# Antibody mutations at a sortase interface

The target was sortase from *Amedibacillus dolichus*.

Target sequence: MNVILHWKKGDLFYIHVLDEIYAYKVDQIDIILPDEISLYLQTEADKDWITLMTCMPYGVNTHRLLVRGERTL

Starting antibody Fv, with its heavy chain (HC) and light chain (LC) each numbered sequentially: VH: QVQLVQSGAEVKKPGSSVKVSCKASGYPSIYLNIHWVRQAPGQGLEWIGVIRPLYDDIAYNQKFKGRATITADKSTSTAYMELSSLRSEDTAVYYCARTHVTTNSSQGMIRVWGQGTLVTVSS VL: QIQLTQSPSSLSASVGDRVTITCSASSSDYYVYWYQQKPGKAPKAWIYKNSILLSGVPSRFSGSGSGTDYTLTISSLQPEDFATYYCQQNDDYLWTFGGGTKVEIK

Backbone model:
Amino acid sequence: MNVILHWKKGDLFYIHVLDEIYAYKVDQIDIILPDEISLYLQTEADKDWITLMTCMPYGVNTHRLLVRGERTL
Amino acid sequence: QVQLVQSGAEVKKPGSSVKVSCKASGYPSIYLNIHWVRQAPGQGLEWIGVIRPLYDDIAYNQKFKGRATITADKSTSTAYMELSSLRSEDTAVYYCARTHVTTNSSQGMIRVWGQGTLVTVSS
Amino acid sequence: QIQLTQSPSSLSASVGDRVTITCSASSSDYYVYWYQQKPGKAPKAWIYKNSILLSGVPSRFSGSGSGTDYTLTISSLQPEDFATYYCQQNDDYLWTFGGGTKVEIK
Repeated sequence: MNVILHWKKGDLFYIHVLDEIYAYKVDQIDIILPDEISLYLQTEADKDWITLMTCMPYGVNTHRLLVRGERTL
Repeated sequence: QVQLVQSGAEVKKPGSSVKVSCKASGYPSIYLNIHWVRQAPGQGLEWIGVIRPLYDDIAYNQKFKGRATITADKSTSTAYMELSSLRSEDTAVYYCARTHVTTNSSQGMIRVWGQGTLVTVSS
Repeated sequence: QIQLTQSPSSLSASVGDRVTITCSASSSDYYVYWYQQKPGKAPKAWIYKNSILLSGVPSRFSGSGSGTDYTLTISSLQPEDFATYYCQQNDDYLWTFGGGTKVEIK
């Protein structure tokens, strides 16, 4: 549809920590309200997930876009 | 906070149709999935279907396929559920409810419910 | 579509009793969600993804289970716990509720 269509399942993103680069593959995308964040950021101890969070829509910021990736490379 | 406000109680004759409305107040958006759930007196919860306005997608419980029609009007942030060919066993409280948009089709929980609409089908 | 069977359909227990409600699924690999409903009210979200209590839910409640068998437990029943409890799952956007368990206080 619009801003959320910049991300799709299977996309890669990379996290740089010091001299290490970690690859993550998007496996879930959610659009939630701000008071729901704690439920959607609860993770399993055995899972290597990183969730990217941004406000949406731009300038209005009524929602949160969550893009979760699982470690792949 | 988003609230769901439903249309008022209705009394219908067998064989007729009913259309219940559900308006999302606050900052309503295409980012809400609207479910319909009914509950006959003294009975359990029965899922009817869901509309996902972002994807222009509707899923129905097969029990109601052919009788239930779920629609939405984005300009008024209102969802509707119409049930046709009413019979006495359709007497129930009809709830609308919201979930967030997700790409995970096998996860979700209703956290916001409308107040319910009593539909009585007279025998 | 998933089928959920709750057991028992109703029970009566005394204040302070341990109460366990079961929910059996026809298929595995899905989380179970629990709702509490009091007479004349819409259901309330209660337990998220098998075991995570929603805000405001007393700690005497717990949820557990995996595969096809799930439970909601009240460790020490209180008068305000009189309600009907429903389990729920969903697959491919299709939702199923269990038949409910009515908890009555003696």

None of these binders was made or tested, so all structures and binding effects are predictions.

## 1. HC Y to N at position 31

HC Y31, in CDR-H1, lay against target I31, M56, P57 and H63. When it was changed to N, predicted binding fell far below that of the starting design, which remained the reference, the best design so far.

The mutant could not be placed reliably on the target. A small polar amide probably could not replace an aromatic ring across this largely nonpolar patch.

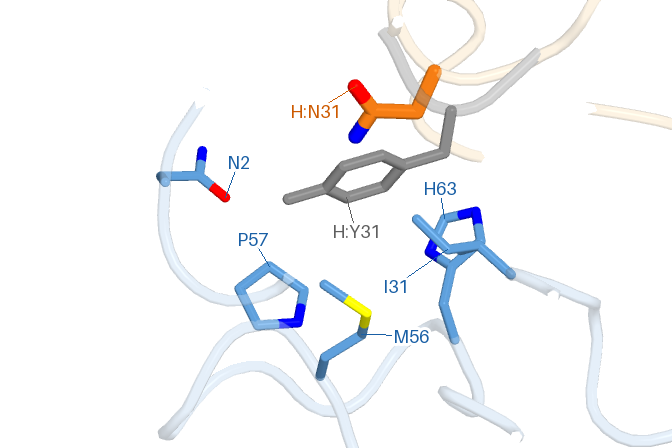
HC Y31 (gray) to N (orange), overlaid on the earlier pose, with target I31, M56, P57 and H63 in blue. Dashes in these pictures mark polar contacts in a single prediction; the text counts only contacts that most of the models share.

## 2. HC Y to F at position 55

HC Y55, in CDR-H2, had no consistent contact with the target. The F mutant showed better predicted binding and became the reference.

The new ring rested on target M1. Removing the hydroxyl likely made it easier to settle against that nonpolar side chain, since burying a hydroxyl without a partner is costly.

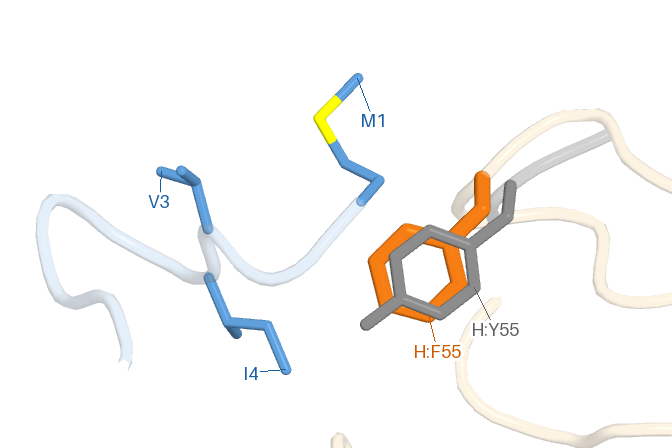
HC Y to F at position 55, with target M1, V3 and I4.

## 3. LC I to N at position 52

LC I52, in CDR-L2, leaned on target Q42. Its replacement by N was a predicted step back from the reference and was dropped.

LC N52 only grazed Q42. Although two amides can hydrogen-bond, this spot seemed to benefit more from the packing of a branched hydrocarbon.

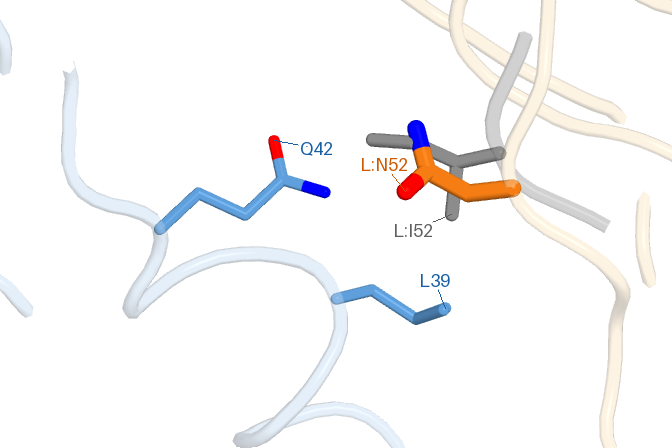
LC I to N at position 52, with target L39 and Q42.

## 4. HC Q to H at position 107

HC Q107, in CDR-H3, made only glancing contact with target Q28. Consider H here, which tended to worsen modelled binding and was not kept.

The ring brushed Q28 just as lightly, so the contacts did not explain the loss.

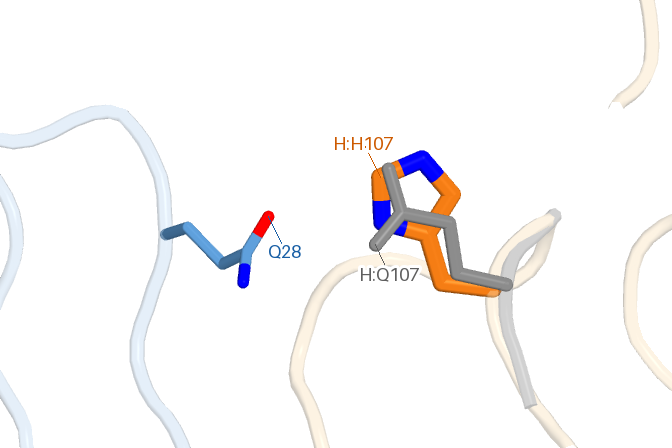
HC Q to H at position 107, with target Q28.

## 5. HC T to Y at position 102

HC T102, in CDR-H3, hydrogen-bonded to target D30. With Y in its place, predicted binding went down sharply, and the reference kept T.

No dependable bound structure emerged. Y also carries a hydroxyl, but at the end of a long, rigid ring, which probably could neither fit nor reproduce the short reach to D30.

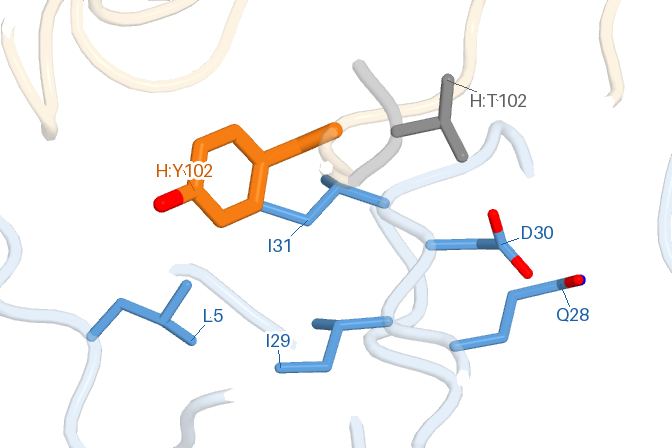
HC T to Y at position 102, with target Q28, I29, D30 and I31.

## 6. HC L to E at position 32

HC L32, in CDR-H1, had no lasting partner on the target. The E mutant showed stronger computed binding and was carried forward as the reference.

HC E32 formed a hydrogen bond to target H63. Elsewhere, HC R111 gained packing against target E36, while HC H100 lost its packing against target I31. The gain plausibly came from giving H63 a carboxylate partner where L had offered no polar group.

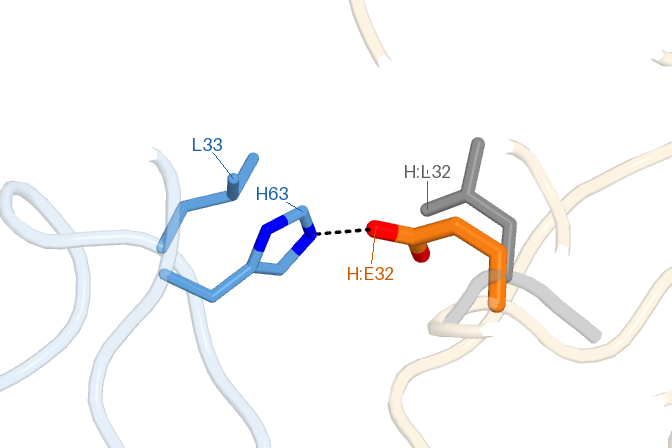
HC L to E at position 32, with target L33 and H63.

## 7. HC N to L at position 104

HC N104, in CDR-H3, lay against target Q28 and hydrogen-bonded to it. The mutation to L registered as a large predicted regression from the reference and was discarded.

Its binding position was uncertain. L is close to N in size but has no side-chain donor or acceptor, which suggested that the amide's polarity mattered.

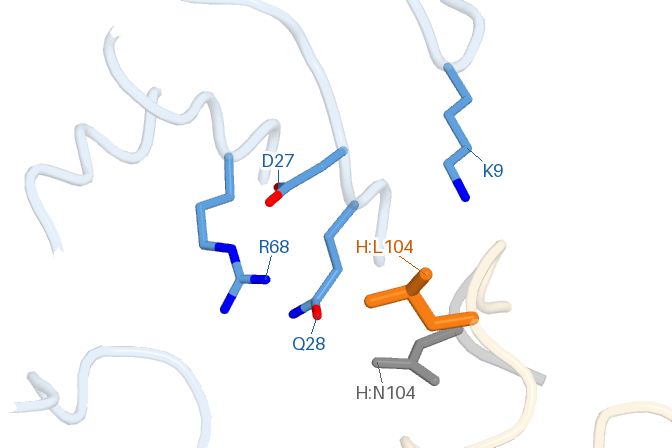
HC N to L at position 104, with target K9, D27, Q28 and R68.

## 8. HC N to I at position 104

The reference still had HC N104 bonded to and resting on target Q28. Now take I at this position, which made expected binding much worse and was set aside.

Again the complex could not be modelled with confidence. Two differently branched hydrocarbons had fared alike, pointing to the missing amide more than to one awkward shape.

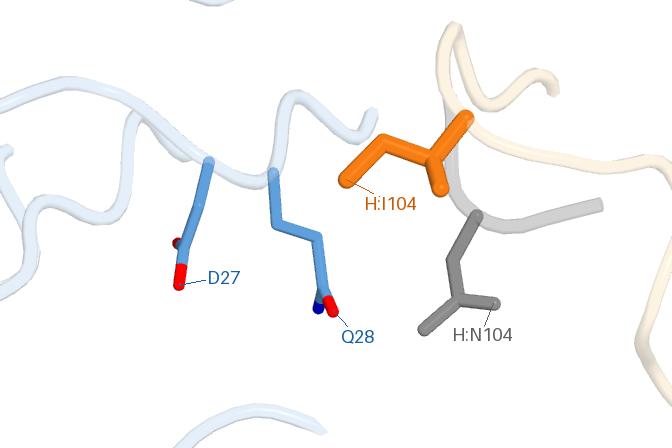
HC N to I at position 104, with target D27 and Q28.

## 9. HC T to H at position 102

HC T102 supplied a hydrogen bond to target D30. When H was substituted, computed binding dropped steeply, so T stayed.

The mutant had no convincing placement on the target. H, like Y, can hydrogen-bond but is bulky, so the position probably required a compact side chain as well as a polar one.

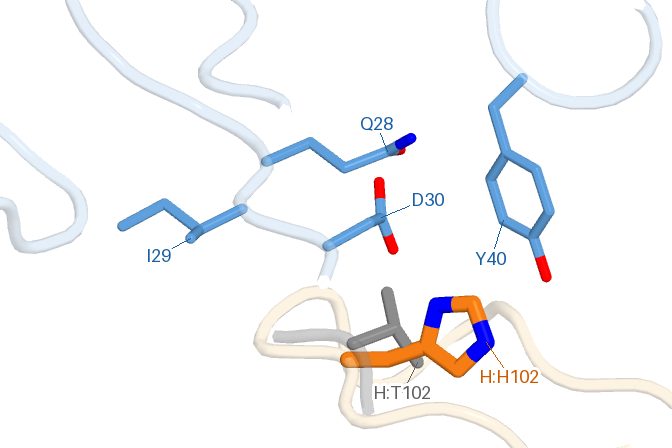
HC T to H at position 102, with target Q28, I29, D30 and Y40.

## 10. LC Y to L at position 31

In the reference, LC Y31 of CDR-L1 hydrogen-bonded to target E44. The L mutant showed essentially unchanged predicted binding and was not adopted.

LC L31 made no persistent contact, and HC F55 shifted from target M1 to I4. The bond to E44 was apparently worth little, perhaps because water could satisfy that carboxylate equally well.

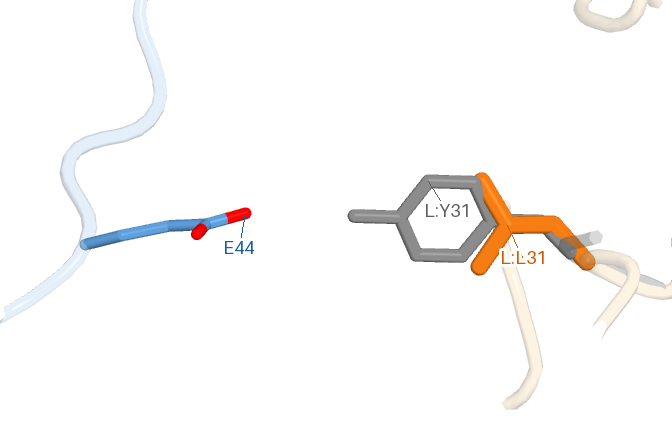
LC Y to L at position 31, with target E44.

## 11. HC G to S at position 108

HC G108, in CDR-H3, did not engage the target in any stable way. Changing it to S was a predicted improvement on the reference, and this mutant took over that role.

HC S108 found no regular partner either, but three packing contacts appeared elsewhere: HC F55 with target I4, HC H100 with target I31, and HC T103 with target N2. S allows fewer backbone conformations than G, so it may have steadied the loop in a shape suited to the target.

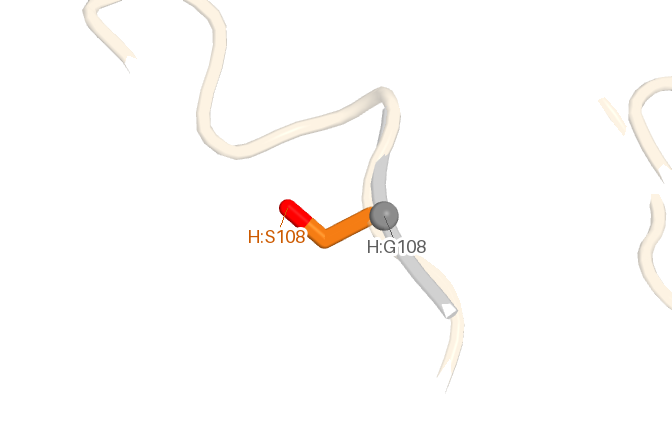
HC G to S at position 108, with no target residue near enough to draw.

## 12. HC T to Q at position 103

HC T103, in CDR-H3, nestled among target N2, I4, K9 and I29. It paired backbone to backbone with I29 and made a further hydrogen bond to that residue's main chain. Consider Q here, which greatly weakened modelled binding and was rejected.

No trustworthy pose was obtained. The longer, more flexible Q probably could not tuck into the same space and still bond to the target backbone as a short hydroxyl side chain could.

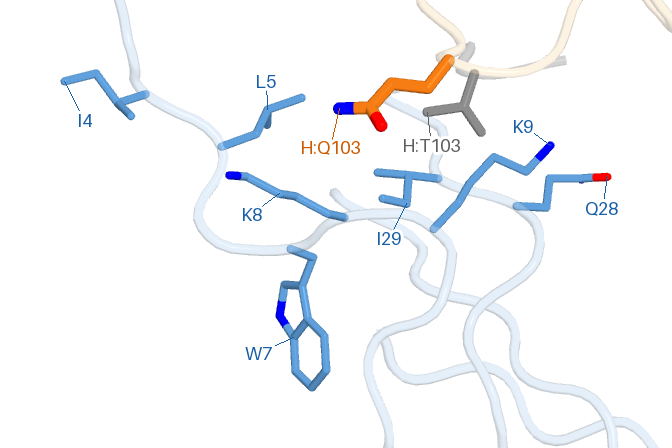
HC T to Q at position 103, with target I4, K9, Q28 and I29.

## 13. HC R to G at position 111

HC R111, in CDR-H3, formed a salt bridge with target E36 and lay against both E36 and L39. When it was cut back to G, predicted binding went up, giving a new reference.

HC G111 had no sustained contact with the target, so the contacts did not account for the gain. Possibly the bridge was redundant, since HC R98 also paired with E36, and G eased crowding or strain in the loop.

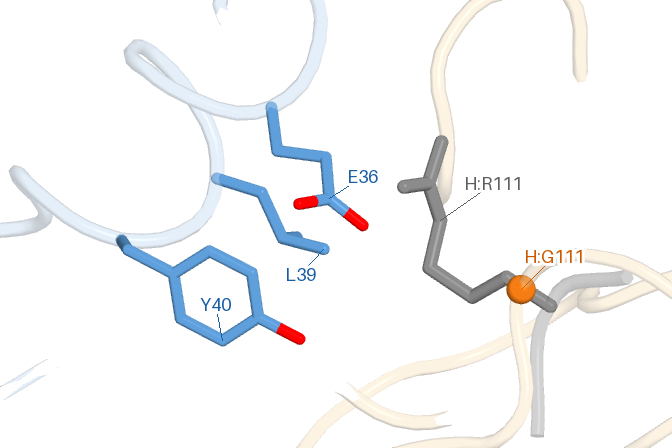
HC R to G at position 111, with target E36, L39 and Y40.

## 14. HC F to W at position 55

HC F55 now touched both target M1 and I4. The W mutant showed poorer computed binding, and F was retained.

HC W55 held on to M1 but not I4. HC V101 also lost target I4, and HC T103 lost target N2 and I4. The larger ring may have displaced the target's N-terminal segment, loosening its fit against CDR-H3.

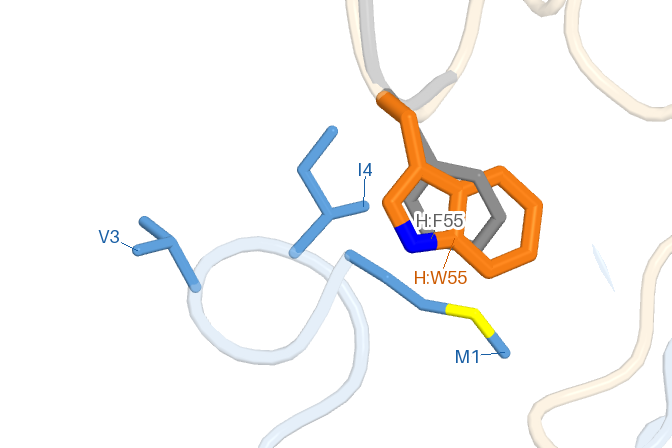
HC F to W at position 55, with target M1, V3 and I4.

## 15. LC Y to F at position 48

LC Y48, a framework residue, sat against target L39 and Y40. The mutation to F amounted to no real predicted change from the reference, which kept Y.

LC F48 preserved both contacts, suggesting that the ring mattered more than the hydroxyl. HC D57 gained contact with target M1, while the hydrogen bonds from HC H100 to target Y40 and from HC N104 to target Q28 disappeared, with little apparent net effect.

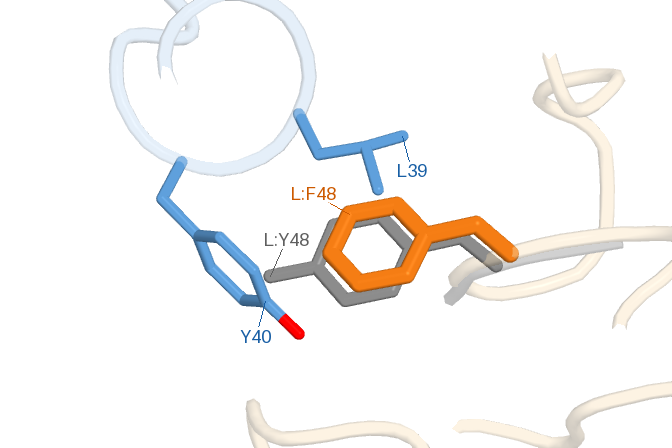
LC Y to F at position 48, with target L39 and Y40.

## 16. HC Y to N at position 27

HC Y27, in CDR-H1, spanned target L33, T62 and H63. Take N at this position, which tended to leave expected binding alone, so the reference stood.

HC N27 touched only H63. The contacts with L33 and T62 seemed dispensable, whereas the same mutation at HC position 31 had been very costly in the predictions. Touching several target residues did not by itself make a ring essential.

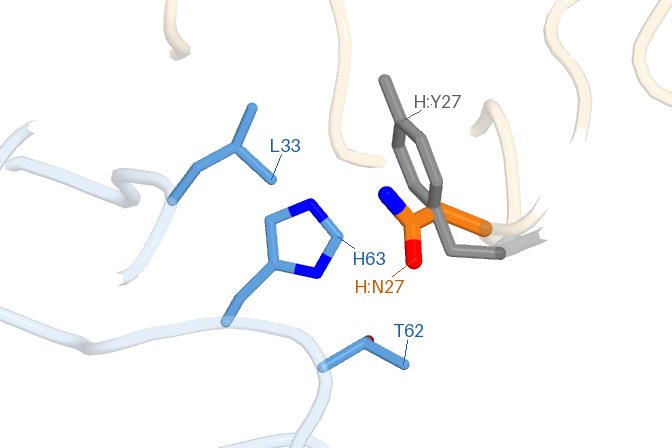
HC Y to N at position 27, with target L33, T62 and H63.

## 17. HC V to A at position 101

HC V101, in CDR-H3, pressed against target I4 and I31 and shared a backbone hydrogen bond with I31. Once it was shortened to A, predicted binding went down, and the reference retained V.

HC A101 kept the backbone bond but lost both packing contacts. The branched side chain therefore seemed to supply hydrophobic contact that backbone pairing alone could not replace.

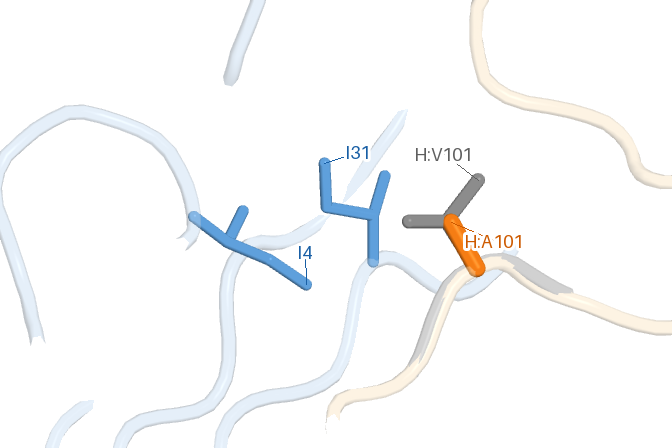
HC V to A at position 101, with target I4 and I31.

## 18. HC F to Y at position 55

HC F55 rested on target M1 and I4, and this mutation restored the starting Y. The mutant showed weaker modelled binding and was not carried forward.

HC Y55 reached only M1. As with W, HC V101 lost target I4 and HC T103 lost target N2 and I4. Both alternatives added bulk and a polar group, so a plain phenyl ring probably fitted this nonpolar corner best.

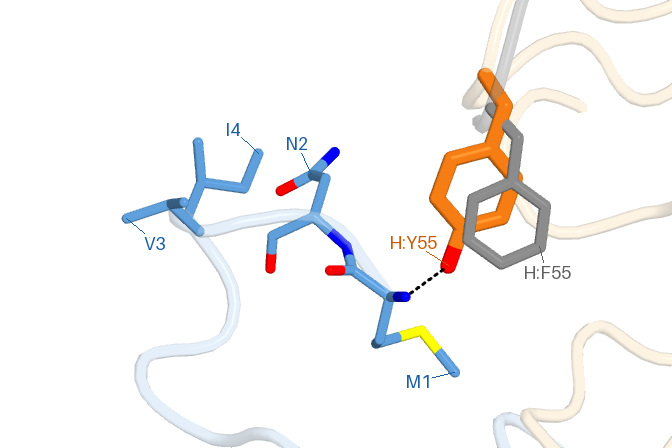
HC F to Y at position 55, with target M1, N2, V3 and I4.

## The best design and what the target favored

The best design carried four HC mutations: L to E at position 32, Y to F at position 55, G to S at position 108 and R to G at position 111. Its predicted binding was far better than that of the start, and its interface was modelled with confidence.

Final sequence: VH: QVQLVQSGAEVKKPGSSVKVSCKASGYPSIYENIHWVRQAPGQGLEWIGVIRPLFDDIAYNQKFKGRATITADKSTSTAYMELSSLRSEDTAVYYCARTHVTTNSSQSMIGVWGQGTLVTVSS VL: QIQLTQSPSSLSASVGDRVTITCSASSSDYYVYWYQQKPGKAPKAWIYKNSILLSGVPSRFSGSGSGTDYTLTISSLQPEDFATYYCQQNDDYLWTFGGGTKVEIK

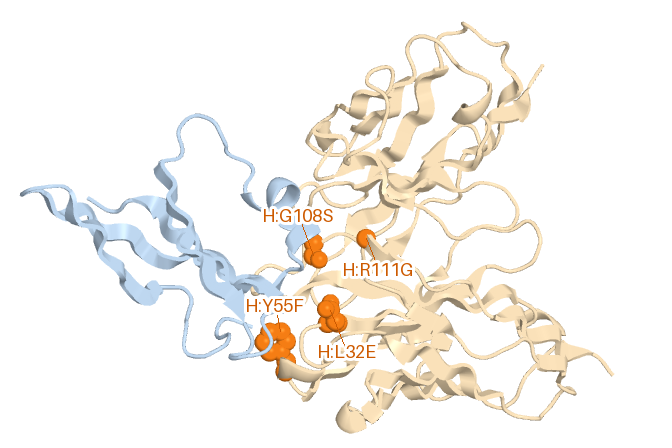
The whole final complex, with the target pale blue, the binder pale orange and the side chains that differ from the start as orange spheres.

The predictions favored a CDR-H3 that ran along the target strand from Q28 to I32 and paired with its backbone. This called for a branched hydrophobic residue at HC 101, compact hydroxyl side chains at HC 102 and 103, and an amide at HC 104, which finally bonded to both target K9 and Q28. HC H100 bonded to target D30 and Y40, and HC R98 bridged to target E36, though neither was varied.

Around that core, the models preferred an aromatic ring at HC 31 over target I31, M56 and P57, a carboxylate at HC 32 for target H63, F at HC 55 for target M1 and I4, and nonpolar packing at LC 52 against target Q42. S at HC 108 and G at HC 111 helped without steady contacts, perhaps through loop shape. HC 27, LC 31 and LC 48 each tolerated the one substitution tried.

The predictions argued most strongly against larger side chains at HC 102 or 103, hydrocarbons at HC 104 and a small polar residue at HC 31. Less severely, they disfavored Y or W at HC 55, A at HC 101, H at HC 107 and N at LC 52.